# Side-chain recognition between an antibody Fv and a phosphatase domain

The target was a phosphotyrosine protein phosphatase I domain-containing protein, possibly represented here by a single domain. The binder was an antibody Fv.

Target sequence: MNVLFVCSRNQWRSPTAEQVFRRYSTLAVRSAGTSRNARKSVSHDLLQWADVICVMEHKHKNRLMAEYRRIIENKPLYVLDIPDDYRYMDPALVQLLEELVPEKLGITG

Starting design: VH: QVQLVQSGAEVKKPGASVKVSCKASGYTFTQDFMHWVRQAPGQGLEWMGYIFPRLGITKYNEKFRGKATMTSDTSASTAYMELSSLRSDDTAVYYCARPTSFFVGMDYWGQGTTVTVSS VL: DIVMTQSPSTLSASVGDRVTITCKASQDVDNRLAWYQQKPGKAPKLLISDATSLQSGVPSRFSGSGSGTEFTLTISSLQPDDFATYFCQQDAGETYTFGQGTKLEIK

Predicted complex (target, then binder):
């Protein structure tokens, strides 16, 4: 199952999610940012690749819906409500992701 | 205990279709992927694809795209795999299997369903 | 697709022998490799996950080793129950692929 993690700049939160969920054998994971200044910006191809989209905040959902509505309106999209308070691989961020993402996706293991 | 129970053997003519079922018990059906694996007579194993029943998300091995259709009925805890436009080289045993979440491999398998396609 | 190549295709051995079966991947799969045992008319049985991790209920005479592109399944002292076909499988690629199988026969 292809999961795309999205934050603003793709520096901290979404790359951490990508790294944490690489270990799931049943998931293929990528990350991107909504900003044009992001390390890796969202694109038509990335959004088409995704089966499921996980965004860190509601503003990310709103940005994607404004630019890419046709691609994403019929895809599962979850808002994790993780604020921009964490650096890459912060243990607190890792713990939040490990609690929230499996719950949102409905996977346990 | 986890169990995957498949529908019985099928004999079909070329051009027909067949729908194989896999009823799951002993776990929460919507929380795990269901894979389908083919084994032609005297041959090895081929991964066909999966379904994630909660979201209806499927992935197909390109070899079987357009041949196989994977669906599920979450209220019946049952996965389905339909083969269309059957040919004699579709003769095989078809398995459903549940993967582990973290580790490589499928730890639970159905008993297999033999599909025989003959004119 | 990542091609998984097993060797040998057929292996004849006696009870008590030490047996090794190898699996080569066409690309680096890290430790994303499983081993299965299959007896005639039966579904495959998972023996080893993550290249080396023995599944619950599998006899300790089975072991796995390797990483990257080369992997080995070893049976330290062959028992009558071990005559079967063995498959490796990777899940690192977009398409999951199995090796062609190794048939282990009694000598």
């Amino acid at each position: 199952m292809n999961v795309l993690f999205v934050c603003s700049r793709n520096q901290w939160r979404s790359p951490t999610a990508e790294q944490v969920f690489r270990r799931y054998s049943t998931l293929a994971v990528r990350s991107a940012g909504t900003s044009r200044n992001a390390r890796k910006s969202v694109s038509h191809d990335l959004l088409q690749w995704a089966d499921v989209i996980c965004v860190m905040e509601h503003k990310h959902k709103n940005r994607l819906m404004a630019e890419y509505r046709r691609i994403i309106e019929n895809k599962p999209l979850y808002v994790l409500d993780i604020p921009d308070d964490y650096r890459y691989m912060d243990p607190a961020l890792v713990q939040l992701l490990e609690e929230l993402v499996p719950e949102k996706l409905g996977i346990t293991g | 205990q986890v169990q995957l129970v498949q529908s019985g053997a099928e004999v079909k003519k070329p051009g027909a279709s067949v729908k194989v079922s896999c009823k799951a018990s002993g776990y929460t059906f919507t929380q795990d992927f269901m894979h389908w694996v083919r084994q032609a007579p005297g041959q090895g194993l081929e991964w066909m694809g999966y379904i994630f029943p909660r979201l209806g998300i499927t992935k197909y091995n390109e070899k079987f795209r357009g041949k196989a259709t994977m669906t599920s009925d979450t209220s019946a805890s049952t996965a389905y795999m339909e083969l269309s436009s059957l040919r004699s080289d579709d003769t095989a045993v078809y398995y459903c299997a549940r993967p582990t979440s973290f580790f490589v491999g499928m730890d639970y398998w159905g008993q297999g369903t033999t599909v025989t396609v003959s004119s | 697709d990542i091609v998984m190549t097993q060797s040998p295709s057929t292996l004849s051995a006696s009870v008590g022998d030490r047996v090794t079966i190898t699996c080569k991947a066409s690309q680096d799969v890290d430790n994303r490799l499983a081993w299965y045992q299959q007896k005639p008319g039966k579904a495959p049985k998972l023996l080893i996950s993550d290249a080396t991790s023995l599944q619950s209920g599998v006899p300790s005479r089975f072991s796995g080793s390797g990483s990257g592109t080369e992997f080995t399944l070893t049976i330290s002292s062959l028992q009558p129950d071990d005559f079967a076909t063995y498959f490796c499988q990777q899940d690192a690629g977009e398409t999951y692929t199995f090796g062609q199988g190794t048939k282990l026969e009694i000598k």

Binder residues carry the prefix H: (heavy chain) or L: (light chain), and target residues carry none. Numbering is sequential along each chain.

The site brought together the target's N-terminal M1 and N2, a loop around S25 and T26, a patch including W49, D51 and P76, and the C-terminal stretch from E103 to T108. All structures and binding effects were model predictions, and experiments might show otherwise.

## L:A92->S

Following L:A92->S, the complex was predicted to be far more stable than that of the starting design. The CDR-L3 alanine had no lasting target contact, and serine only grazed L27 and A28. Elsewhere, H:K59 gained a salt bridge to D51, and L:E94 packed against N2 and hydrogen-bonded to W49, while H:R54 released K104 and L105 and H:L55 left P76. The benefit may therefore have come from a shift in how the Fv sat. This mutant became the running best.

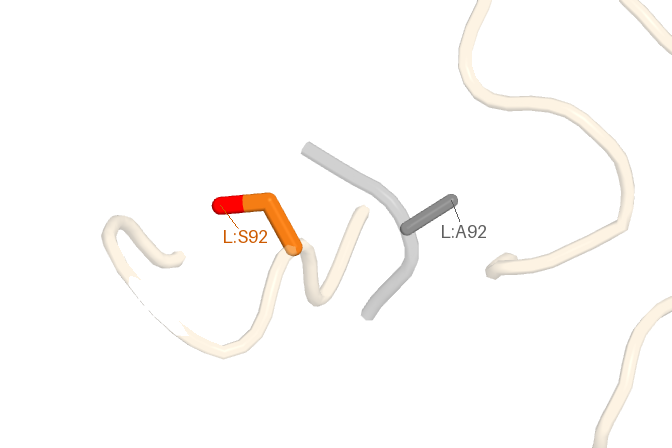
L:A92->S is shown with the old side chain gray and the new one orange; target residues, blue in close-ups, were too distant to draw here. Only one of the repeated predictions is pictured each time, with dashes for its possible hydrogen bonds; some don't hold up in repeat predictions, and the text doesn't count them.

## H:L55->V

With H:L55->V swapped in, the Fv ended up a much weaker predicted binder. The CDR-H2 leucine had brushed M1, V52, Y78 and L105, whereas the shorter valine just reached Y78. H:I57 also lost its packing on M1. New contacts from H:Y50 and H:R54 apparently could not make up for poorer coverage of this hydrophobic patch, and leucine stayed.

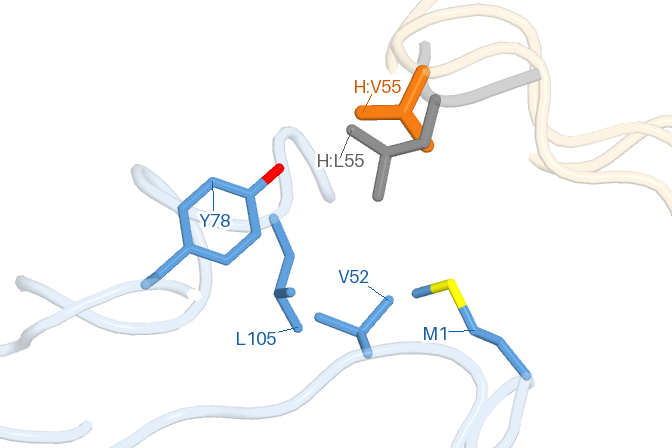
H:L55->V is shown beside target M1, V52, Y78 and L105.

## H:F33->Y

Once H:F33->Y was introduced, the modelled interaction weakened sharply. The CDR-H1 phenylalanine had rested against M1 and T26. The mutant could not be placed reliably on the target, so its contacts were unknown. The added hydroxyl may have lacked room or a polar partner. Phenylalanine was kept.

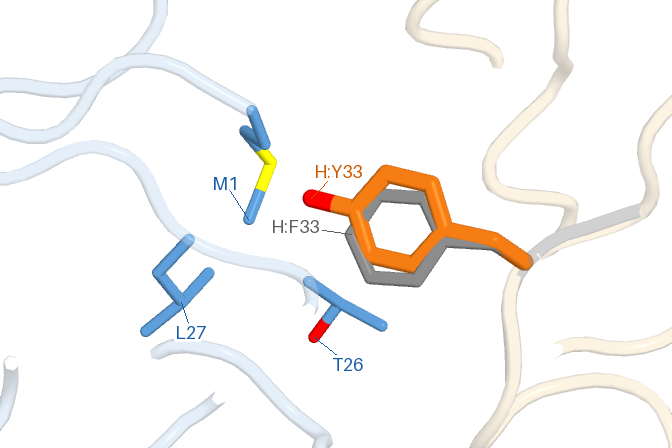
H:F33->Y is laid onto the earlier design's pose, with target M1, T26 and L27.

## H:I57->K

The H:I57->K mutant was expected to bind far more weakly than the running best. In CDR-H2, isoleucine had packed against both M1 and D51. Lysine stayed against D51 and formed a salt bridge with it, but lost M1. An ion pair must repay the cost of stripping water from its charges, and this one seemed a poor trade for nonpolar contact. The replacement was dropped.

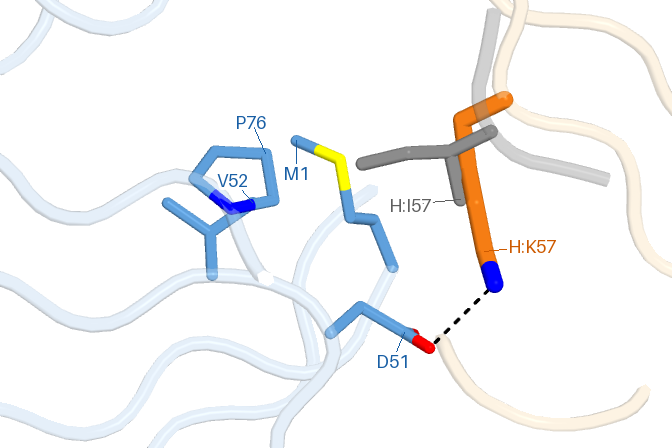
H:I57->K is shown with target M1, D51, V52 and P76.

## L:E94->D

Following L:E94->D, the computed complex was less stable. The CDR-L3 glutamate had packed against N2 and W49 and hydrogen-bonded to the latter. Aspartate, one methylene shorter, only skimmed N2, and the salt bridge from H:K59 to D51 disappeared. With charge unchanged, reach was the likely difference, and glutamate remained.

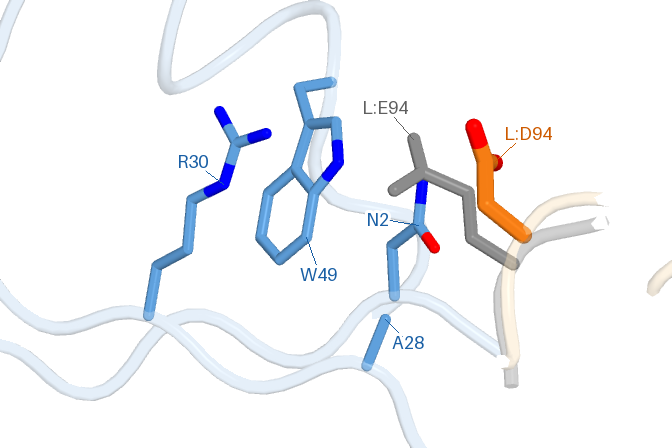
L:E94->D is shown near target N2, A28, R30 and W49.

## H:I57->F

Swapping in H:I57->F left a weaker predicted binder. Phenylalanine lay against M1 and D51 just as isoleucine had, so the contacts did not explain the loss. A flat ring may have fitted less well than a branched aliphatic chain. Isoleucine was retained.

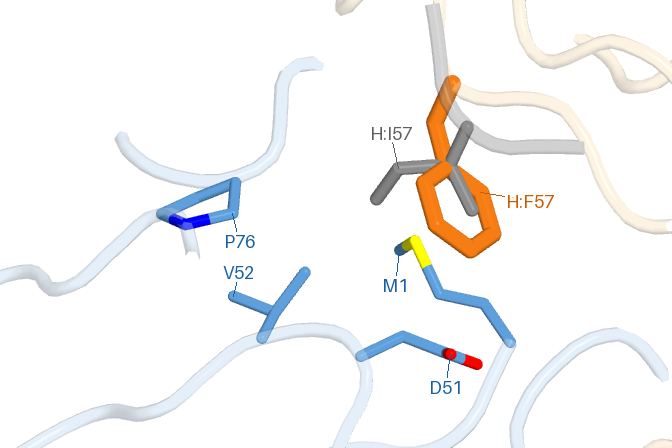
H:I57->F is shown beside target M1, D51, V52 and P76.

## H:L55->F

Once H:L55->F was introduced, the predicted interaction weakened. Yet the ring turned leucine's glancing contacts into packing against M1, V52, Y78 and L105 and also reached P76, while H:R54 gained hydrogen bonds to the K104 and L105 backbone. These gains left the outcome unexplained, although accommodating the ring might have imposed strain. Leucine was kept.

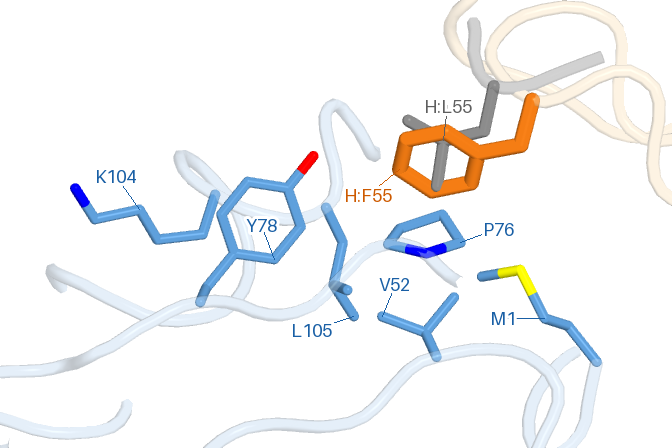
H:L55->F is shown among target M1, V52, P76, Y78, K104 and L105.

## H:S101->I

The H:S101->I mutant was expected to bind about on par with the running best. This CDR-H3 residue hydrogen-bonded to S25 through its own backbone, and isoleucine preserved that bonding while adding packing against Y24 and T108. The main chain seemed to matter more than the side chain here. Serine was carried forward.

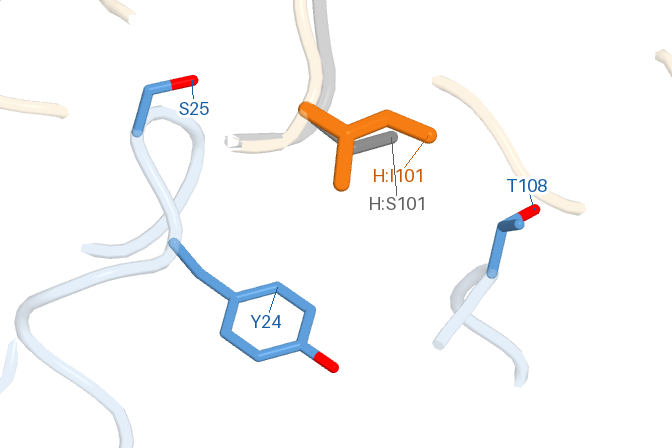
H:S101->I is shown with target Y24, S25 and T108.

## H:Y50->N

Following H:Y50->N, the complex was predicted to be far less stable. The CDR-H2 tyrosine had hydrogen-bonded to the backbone of M1. No dependable binding geometry emerged for the mutant, but asparagine, though polar, was probably too short to span the same distance. Tyrosine stayed.

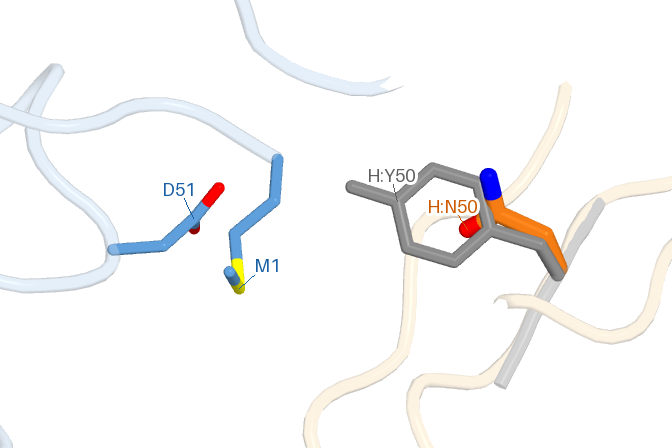
H:Y50->N is laid onto the earlier design's pose, with target M1 and D51.

## H:R54->F

With H:R54->F swapped in, the Fv ended up a stronger predicted binder. In the running best, this CDR-H2 arginine had packed only against G106. Phenylalanine covered both L105 and G106, and neighbouring H:L55 settled against M1. Glycine leaves the main chain accessible, so a flat, nonpolar ring plausibly suited this leucine–glycine surface better than a flexible cation. The mutant became the running best.

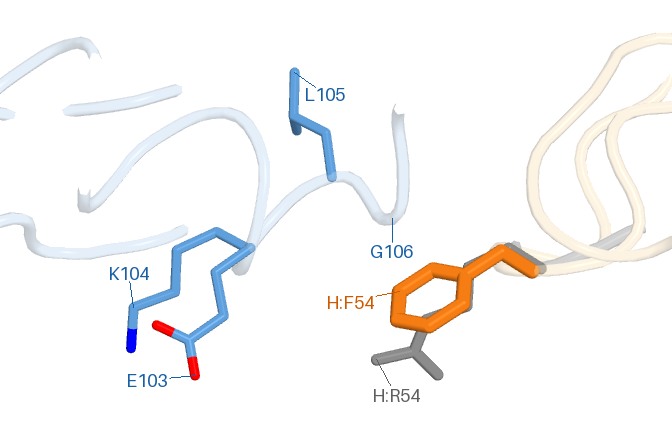
H:R54->F is shown beside target E103, K104, L105 and G106.

## H:Q31->R, H:P99->Q and H:F103->M

Once H:Q31->R, H:P99->Q and H:F103->M were introduced together, the modelled interaction strengthened. In CDR-H1, arginine lay against G106, whereas glutamine had met T108. In CDR-H3, H:Q99 kept proline's packing on T26 and added a hydrogen bond to S25, which proline's side chain could not offer. H:M103 preserved the bond from its backbone to S25.

Beyond the replaced residues, H:S101 gained a hydrogen bond to T26, and L:R32 bonded to the backbone of R22 and Y24. A richer polar network around the S25 loop was a plausible cause, but no single replacement could be credited. All three passed into the running best.

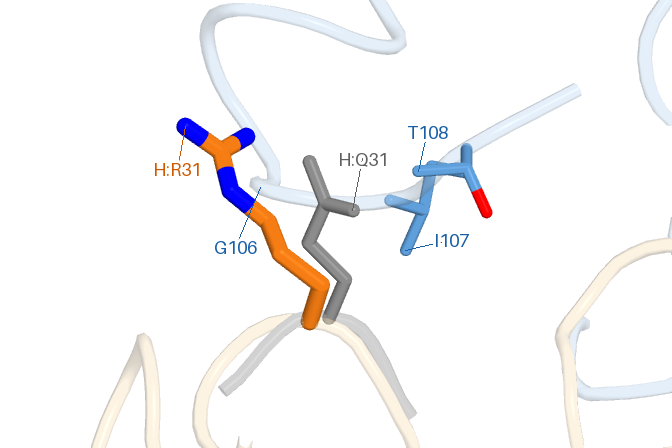
H:Q31->R is shown with target G106, I107 and T108.

## H:V104->R, L:R32->Y and L:G93->D

The mutant combining H:V104->R, L:R32->Y and L:G93->D was expected to bind far more weakly than the running best. In CDR-H3, arginine packed against S25 and bonded to its backbone, where valine had made only slight contact. However, tyrosine in CDR-L1 lost L:R32's packing on S25 and its hydrogen bonds to the backbone of R22, Y24, S25 and L27. Aspartate in CDR-L3 lost glycine's main-chain bond with M1.

H:T100 and H:S101 also gave up bonds to S25, although new bonds formed elsewhere. A guanidinium group can engage several carbonyls at once, and glycine permits unusual backbone angles, so either light-chain loss could have been costly. The effects were not separated, and none of the replacements was kept.

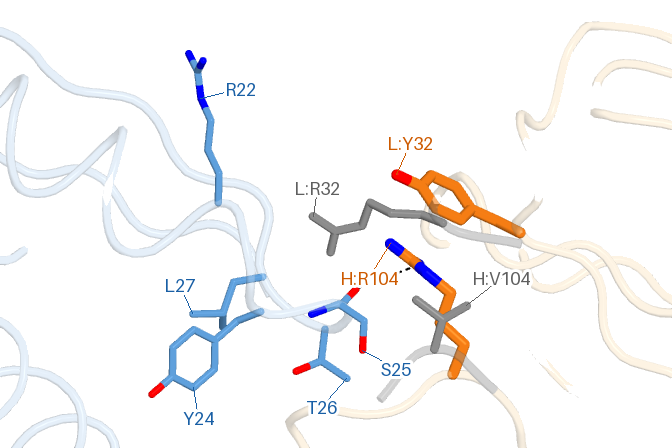
L:R32->Y and H:V104->R are shown with target R22, Y24, S25, T26 and L27.

## H:I57->W

Following H:I57->W, the computed complex was much less stable. Tryptophan kept isoleucine's contacts with M1 and D51 and extended to P76. Although L:E94 regained packing on W49, hydrogen bonds were lost from H:Q99 to S25, H:S101 to T26 and L:E94 to N2. The bulky indole may have nudged the Fv out of register, consistent with the smaller penalty for phenylalanine. Isoleucine remained.

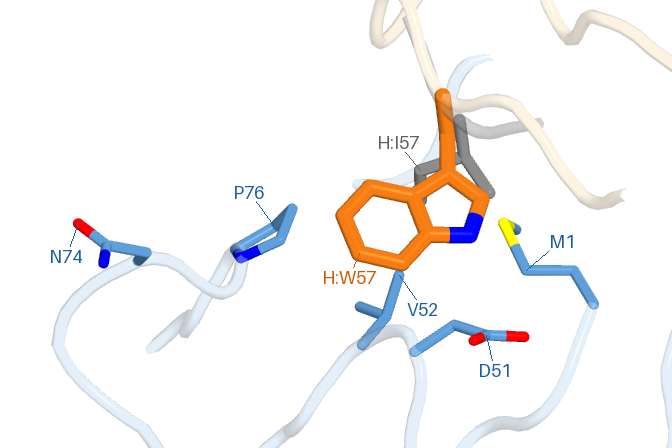
H:I57->W is shown near target M1, D51, V52, N74 and P76.

## H:T30->L, H:R31->H and L:Y96->L

Swapping in H:T30->L, H:R31->H and L:Y96->L gave a weaker predicted binder. In CDR-H1, leucine grazed G106 as threonine had, while histidine kept arginine's packing on G106 and added a hydrogen bond to its backbone. In CDR-L3, leucine lost tyrosine's light contact with S25 and T26. H:Q99, H:T100 and H:S101 each lost hydrogen bonding to S25. The tyrosine might have supported CDR-H3, but its replacement was not tested alone. The running best stood.

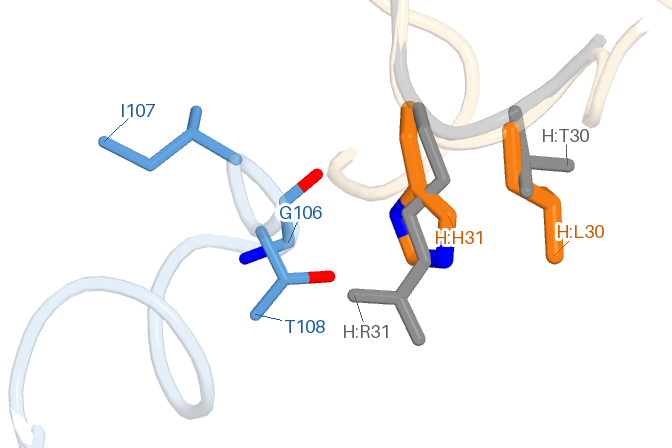
H:R31->H and H:T30->L are shown beside target G106, I107 and T108.

## H:F52->I, H:F54->Y and L:E94->D

Once H:F52->I, H:F54->Y and L:E94->D were introduced, the predicted interaction weakened greatly. In CDR-H2, H:F52 had spanned M1, L105, G106 and I107, with H:F54 alongside on L105 and G106. L:E94 had hydrogen-bonded to N2 and W49. The mutant's placement was too uncertain to assign contacts. L:E94->D had been unfavourable alone, and altering the aromatic pair may have compounded the loss. The set was discarded.

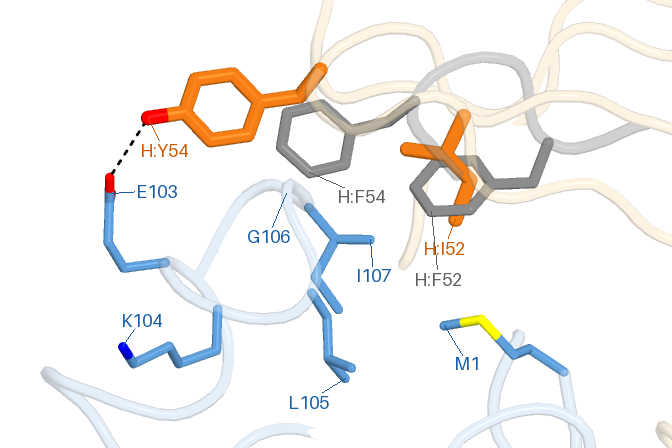
H:F52->I and H:F54->Y are shown with target M1 and E103 through I107.

## L:E94->K

The L:E94->K mutant was expected to show far weaker binding than the running best. Glutamate had hydrogen-bonded to N2 and W49, whereas lysine found no stable partner. CDR-H3 contacts also rearranged: H:Q99 and H:T100 lost their bonds to S25, while H:S101 switched to main-chain bonding with T26 and reached the T108 backbone. Together with the aspartate result, this suggested a need for both length and a hydrogen-bond acceptor. Glutamate was retained.

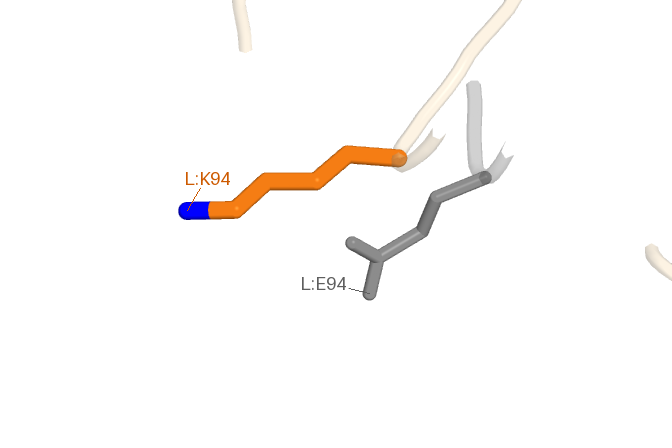
L:E94->K is shown with the old binder laid onto the new pose and no target residue near enough to draw.

## The highest-ranked design

The best design overall carried L:A92->S, H:R54->F, H:Q31->R, H:P99->Q and H:F103->M, and its predicted binding far exceeded that of the start.

Final design: VH: QVQLVQSGAEVKKPGASVKVSCKASGYTFTRDFMHWVRQAPGQGLEWMGYIFPFLGITKYNEKFRGKATMTSDTSASTAYMELSSLRSDDTAVYYCARQTSFMVGMDYWGQGTTVTVSS VL: DIVMTQSPSTLSASVGDRVTITCKASQDVDNRLAWYQQKPGKAPKLLISDATSLQSGVPSRFSGSGSGTEFTLTISSLQPDDFATYFCQQDSGETYTFGQGTKLEIK

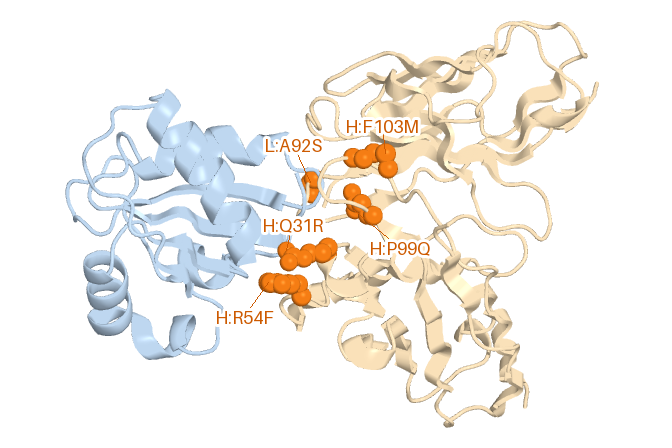
The whole final complex is shown with the target pale blue, the binder pale orange and side chains differing from the start as orange spheres.

## What the target wanted from a binder

The predictions favoured well-fitted nonpolar cover over M1 and the L105–I107 stretch: phenylalanines at H:33, H:52 and H:54, leucine at H:55 and isoleucine at H:57, with H:Y50 reaching the M1 backbone. Around S25 they favoured hydrogen bonds, supplied by the CDR-H3 main chain, H:Q99 and L:R32, although those two side chains were changed only in combinations. Near N2, W49 and D51, they favoured a full-length glutamate at L:94, accompanied by the H:K59 salt bridge and probably helped indirectly by serine at L:92.

The models disfavoured shrinking or enlarging H:L55, placing lysine or an aromatic ring at H:57, adding a hydroxyl to H:F33, shortening H:Y50, and shortening L:E94 or reversing its charge. Extra contacts alone were a poor guide to predicted binding, which appeared to depend on each side chain fitting its own patch without disturbing the rest.